# Nanobody substitutions at an interface with SKA complex subunit 1

The target is SKA complex subunit 1 from Amniota, possibly just one domain of it: MRGRLTLAQINTTLQALHAAAASKYKILHQNPKSMPTAVCSLYHRFQEEETKETKGEIFVVEADLKEFTQLKMDKRFHTILNVLRHCQRVREVRGGRLVRYVLC

The starting nanobody, numbered sequentially along its chain: QVQLQESGGGLVQAGGSLRLSCAASGSISSFDVMGWYRQAPGKQRELVAHSTIGGTTFYADSVKGRFTISRDNAKNTVYLQMNSLKPEDTAVYYCNAFYLSRSRRPHEYWGQGTQVTVSS

Every structure and binding outcome described here is a computational prediction, not a measurement.

## CDR2 and the CDR3 loop

Consider a mutant with F to L at position 58 and P to F at position 106. The binder's F58, in CDR2, rests against target V39, L42 and F68, while P106, in CDR3, only grazes target H29. Predicted affinity is raised, and this becomes the parent sequence. L58 keeps just V39, whereas F106 lies against target Y25, H29 and I58. An aromatic ring covering that patch plausibly outweighs a few contacts lost elsewhere, though the two substitutions cannot be credited separately.

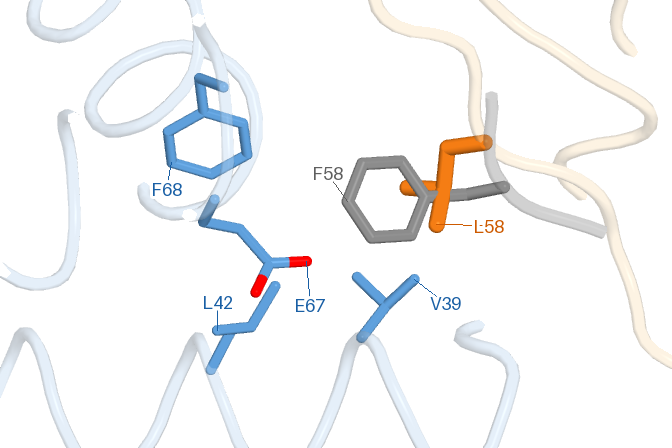
F to L at position 58 beside target V39, L42 and F68, with the old side chain gray, the new one orange and target residues blue. Throughout, dashed lines are the polar contacts of just the one model drawn; only those that persist from model to model count as bonds in the text.

Next is I to W at position 53, a CDR2 residue that brushes target A19. The way I see it, this is a predicted loss for binding, so the parent stays. W53 finds no lasting partner, suggesting that the big ring has no pocket to fill.

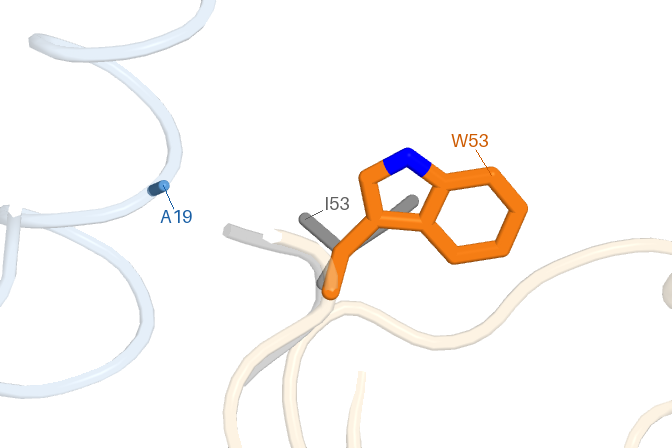
I to W at position 53, near target A19.

Now take L to V at position 100 in CDR3, where the leucine leans on target H18 and hydrogen-bonds to it through the backbone. In this variant, the modelled hold on the target is much weaker. V100 hardly reaches target H18 and I58, so the shorter side chain probably leaves a gap.

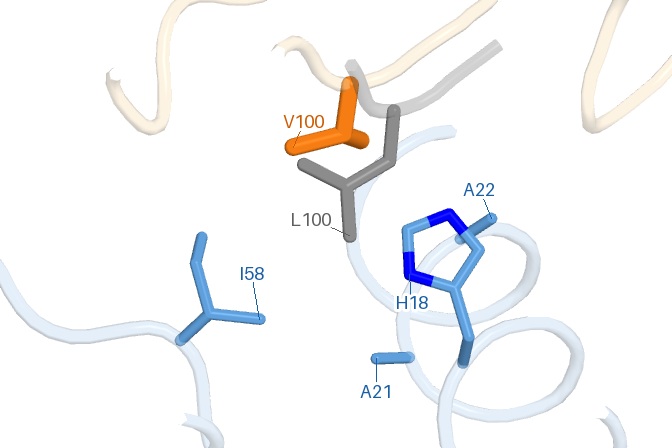
L to V at position 100, with target H18, A21, A22 and I58.

## Facing the target helix around A22 and K26

V to Y at position 33 replaces a CDR1 valine that sits against target K26. Modelling suggests far poorer binding. Y33 still touches K26, but the binder's Y37 loses its hydrogen bond to that lysine and L100 slips off target H18. I suspect the bulky ring crowds its neighbours.

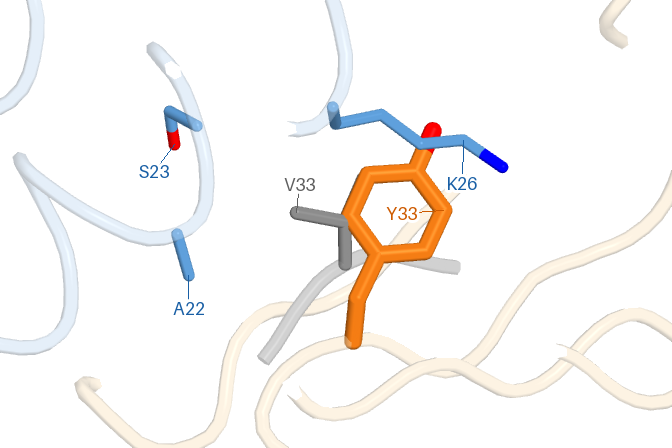
V to Y at position 33, with target A22, S23 and K26.

Consider D to L at position 32 together with I to W at position 53. The binder's D32 hydrogen-bonds to target H18 and touches A22, while I53 skims A19. Predicted affinity falls sharply, and no reliable complex emerges. The tryptophan alone costs less, so replacing the polar aspartate probably adds to the damage.

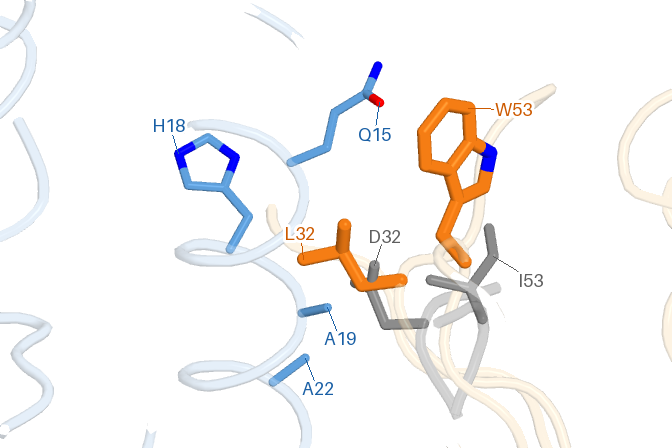
D to L at position 32 and I to W at position 53, with target Q15, H18, A19 and A22.

F to L at position 98 changes a CDR3 ring lying on target A22 and K26. I read the prediction as a large loss for binding. The model cannot place this mutant with any confidence. A broad, flat ring likely covers the alanine and the lysine's carbon chain in a way leucine cannot.

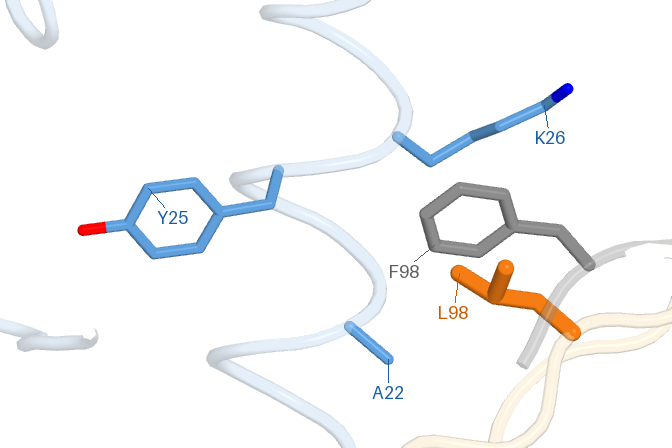
F to L at position 98, with target A22, Y25 and K26.

E to D at position 108 shortens the CDR3 acid that forms a salt bridge with target K26. The variant's predicted hold is about the same, and the parent is kept. D108 preserves the bridge and touches target H29, with smaller gains and losses elsewhere. Charge seems to matter more here than length.

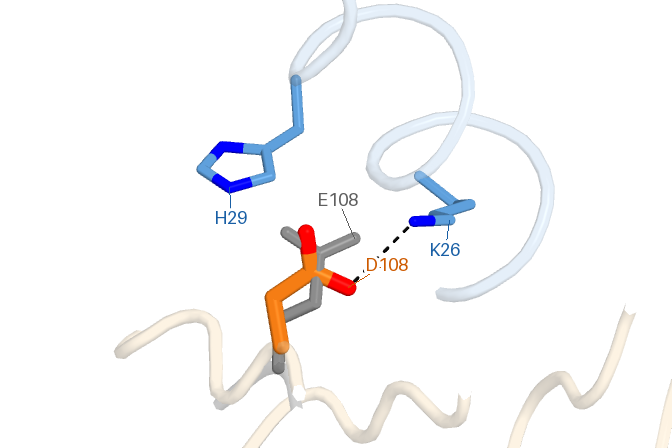
E to D at position 108, with target K26 and H29.

The next mutant pairs F to V at position 106 with E to R at position 108. F106 covers target Y25, H29 and I58, and E108 pairs with K26. The calculation suggests much poorer binding, with no trustworthy docked arrangement. Losing the ring could be responsible, as could putting a positive charge beside a lysine.

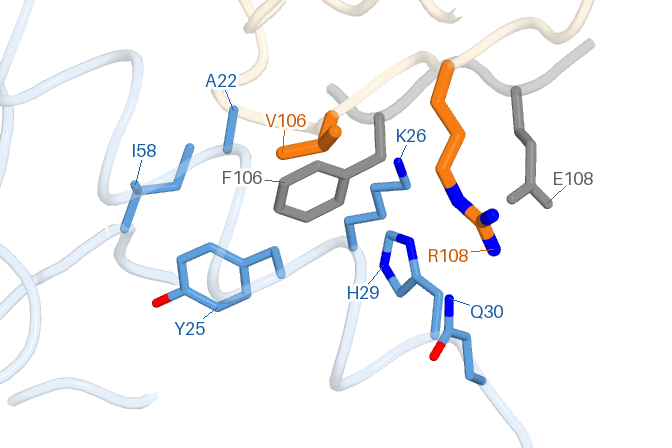
F to V at position 106 and E to R at position 108, with target Y25, K26, H29 and I58.

## Around target F68 and the C-terminal residues

Consider T to P at position 56 in CDR2, where the threonine touches target F68 and hydrogen-bonds to its backbone. Predicted affinity is neither raised nor lowered, so the parent stands. P56 gives up the hydrogen bond but stays against F68, hinting that the nonpolar contact can suffice.

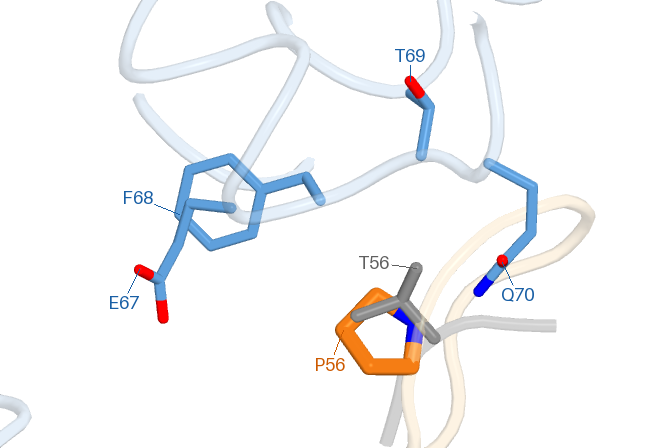
T to P at position 56, with target E67, F68, T69 and Q70.

R to L at position 104 replaces a CDR3 arginine resting on target I58. As I see it, this is a predicted gain, and the mutant becomes the parent sequence. L104 settles against target L103 and C104, a nonpolar spot that probably suits leucine better than a charged group. In the binder's framework, L47 now meets target P36 and D61 hydrogen-bonds to T37, while D32 and L100 lose their hydrogen bonds to target H18.

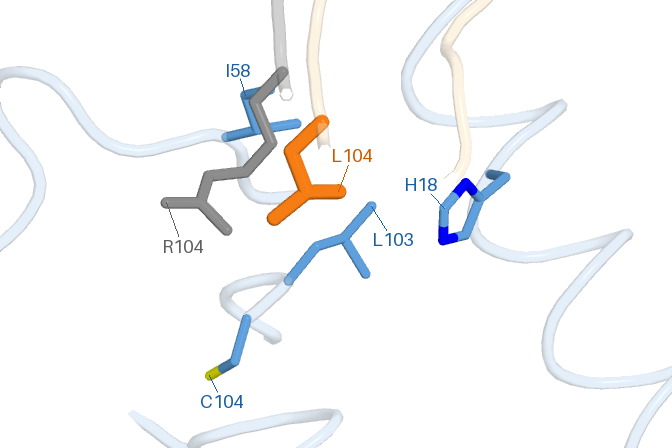
R to L at position 104, with target H18, I58, L103 and C104.

Now combine T to V at position 56 with L to P at position 104. In this parent, T56 touches target F68 and hydrogen-bonds to the backbone of E67, and L104 contacts target L103 and C104. The variant's computed hold is weaker. V56 only skims F68, P104 has no stable contact, and the framework contacts with target P36 and T37 disappear. Either substitution could be responsible.

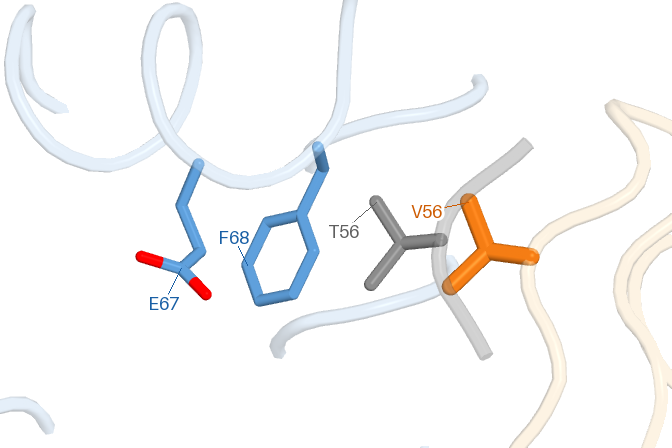
T to V at position 56, with target E67 and F68.

L to H at position 104 alters that same contact with target L103 and C104 on its own. Modelling points to poorer binding. H104 keeps both partners and adds target I58, but the binder's D61 loses its hydrogen bonds to T37. A polar ring may simply suit this greasy patch less well, even though it touches more.

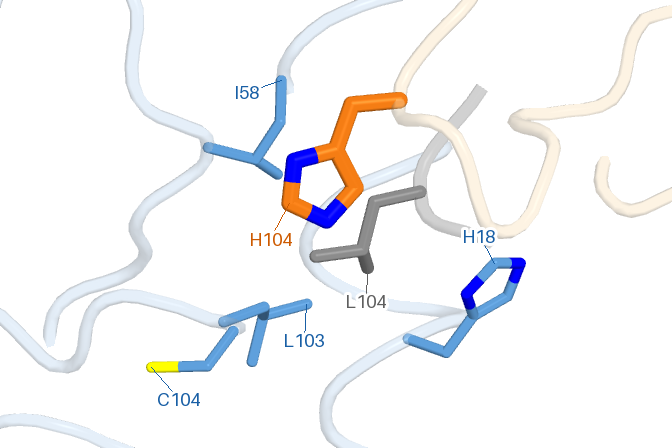
L to H at position 104, with target H18, I58, L103 and C104.

## The helix face and the loop at target P36

Consider L to T at position 100, where the leucine now lies between target H18 and I58. Predicted affinity is greatly lowered, and the binder has no dependable placement. Threonine is shaped much like valine, so it probably has the same problem of reach, with a hydroxyl added.

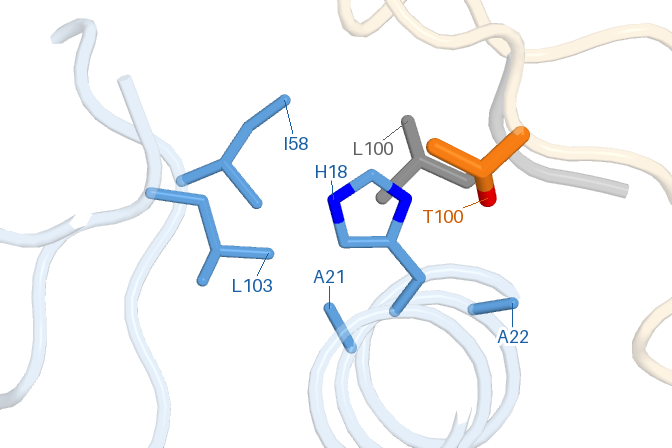
L to T at position 100, with target H18, A21, A22, I58 and L103.

V to A at position 33 trims the side chain that touches target K26. To me, the prediction is a heavy loss for binding. A33 makes no persistent contact. Since tyrosine also fares badly, this site appears to need a close match in size.

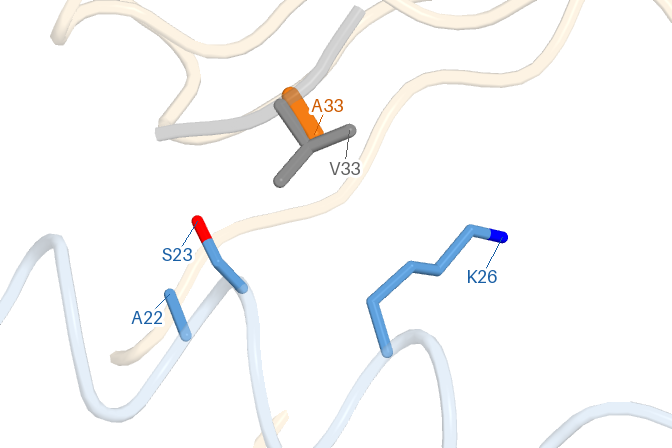
V to A at position 33, with target A22, S23 and K26.

L to V at position 58 shortens a residue currently touching target I27 and V39. In this variant, the modelled hold is stronger, and it takes over as the parent sequence. V58 keeps V39 and trades I27 for target P36. The compact branched side chain likely fits more snugly beside that proline.

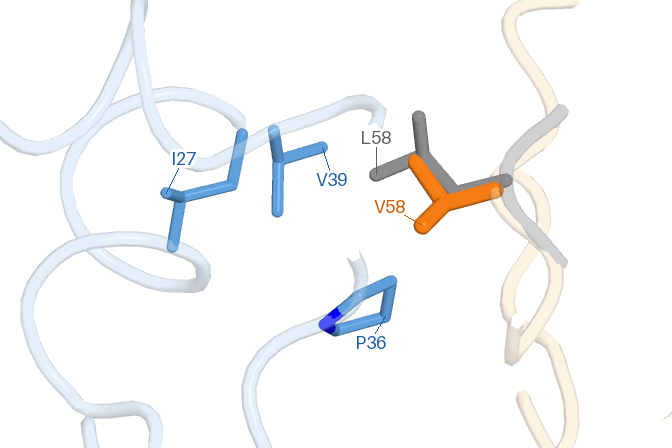
L to V at position 58, with target I27, P36 and V39.

## Contacts from CDR1, CDR2 and CDR3

This mutant carries I to T at position 53 and F to Y at position 106. I53 lightly contacts target A19, and F106 sits on Y25, H29 and I58. The calculation suggests poorer binding. T53 has no consistent partner, Y106 loses H29, and the binder's T56 comes away from target E67 and F68. Both substitutions add a hydroxyl, and this pair cannot show which one hurts.

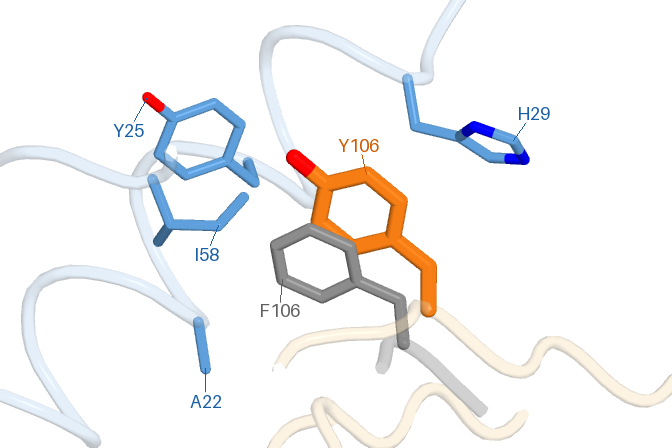
F to Y at position 106, with target A22, Y25, H29 and I58.

Consider V to S at position 33 with T to G at position 56. V33 meets target K26, while T56 engages E67 and F68. Predicted affinity is lowered. S33 still touches K26, G56 loses its contacts, and the hydrogen bond to target Q30 passes from the binder's Y37 to H50. Either substitution may contribute. The drop is milder than with alanine at 33, perhaps because the K26 contact survives, but tyrosine keeps it too, so contacts alone don't explain this.

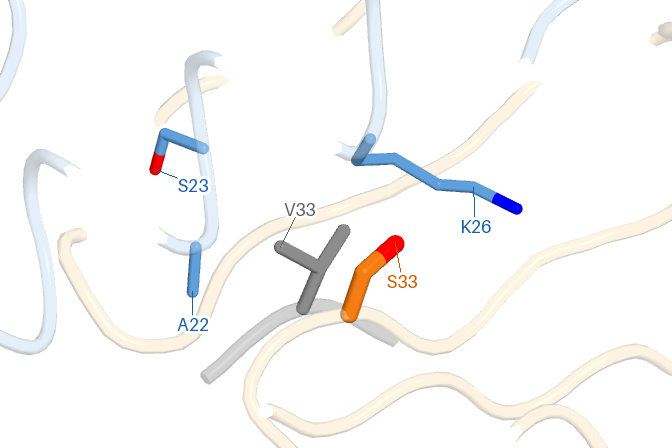
V to S at position 33, with target A22, S23 and K26.

L to S at position 100 again replaces the leucine touching target H18 and I58. I take the prediction as a major loss, and no convincing complex forms. Like valine and threonine, serine is probably too short to span those residues.

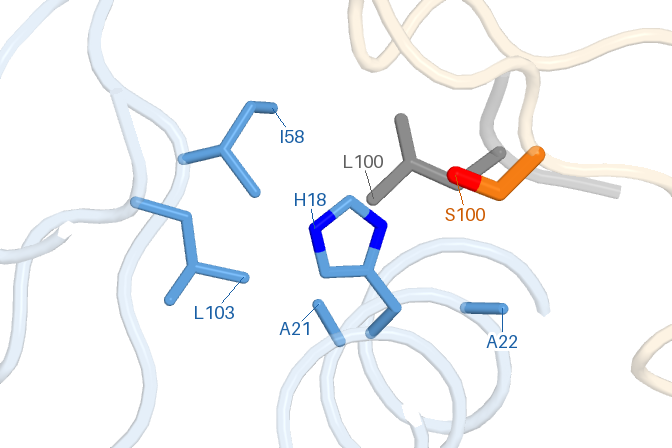
L to S at position 100, with target H18, A21, A22, I58 and L103.

F to Y at position 106, by itself, adds a hydroxyl to the ring on target Y25, H29 and I58. The variant's predicted hold is weaker. Y106 retains all three partners, but the binder's T56 again loses E67 and F68, and D61 loses its bond to the T37 backbone. The hydroxyl may shift how the whole binder sits, and it could account for the earlier loss alongside threonine at 53.

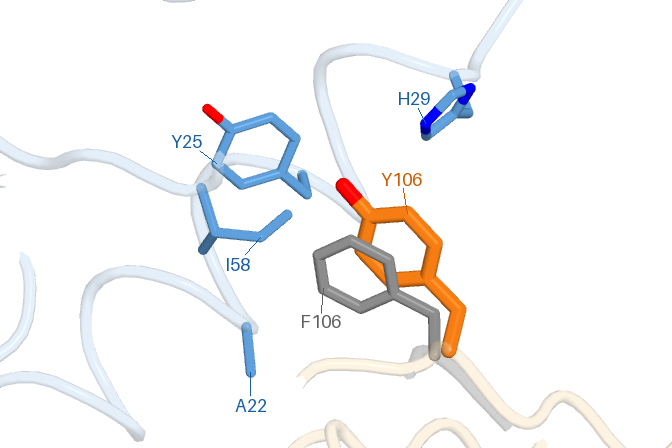
F to Y at position 106, with target A22, Y25, H29 and I58.

## What this target wants from a binder

The best design overall has F to V at position 58, R to L at position 104 and P to F at position 106. It is predicted to bind far better than the starting nanobody, with a confidently modelled interface.

Its sequence: QVQLQESGGGLVQAGGSLRLSCAASGSISSFDVMGWYRQAPGKQRELVAHSTIGGTTVYADSVKGRFTISRDNAKNTVYLQMNSLKPEDTAVYYCNAFYLSRSLRFHEYWGQGTQVTVSS

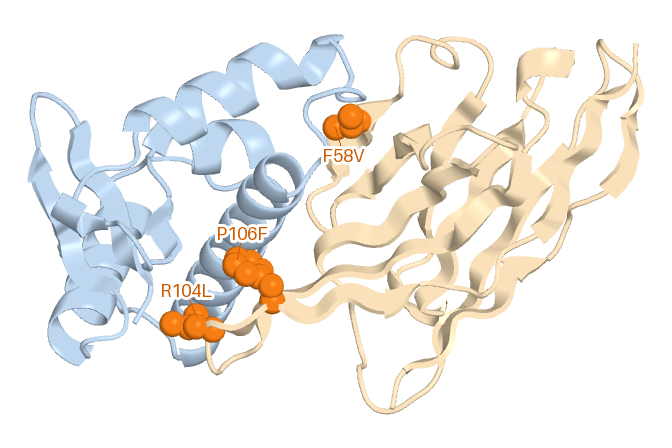
The final complex, with the target pale blue, the binder pale orange and side chains that differ from the start as orange spheres.

The predictions favor a binder that surrounds target K26, with V33 and F98 against it, Y37 and N96 hydrogen-bonding to it, and an acid at 108, either E or D. They also favor hydrophobic CDR3 side chains: L100 between target H18 and I58, F106 over Y25, H29 and I58, and L104 on the target's L103 and C104. On the other side, valine at 58 suits target P36 and V39, supported by the binder's L47 and D61, and either T or P at 56 can meet target F68.

They argue against shortening L100, replacing the F98 ring with leucine, making V33 much larger or smaller, and putting tryptophan at 53, arginine or histidine at 104, or tyrosine at 106. Losing D32 and reversing the charge at 108 also look risky, although each appears only alongside another substitution.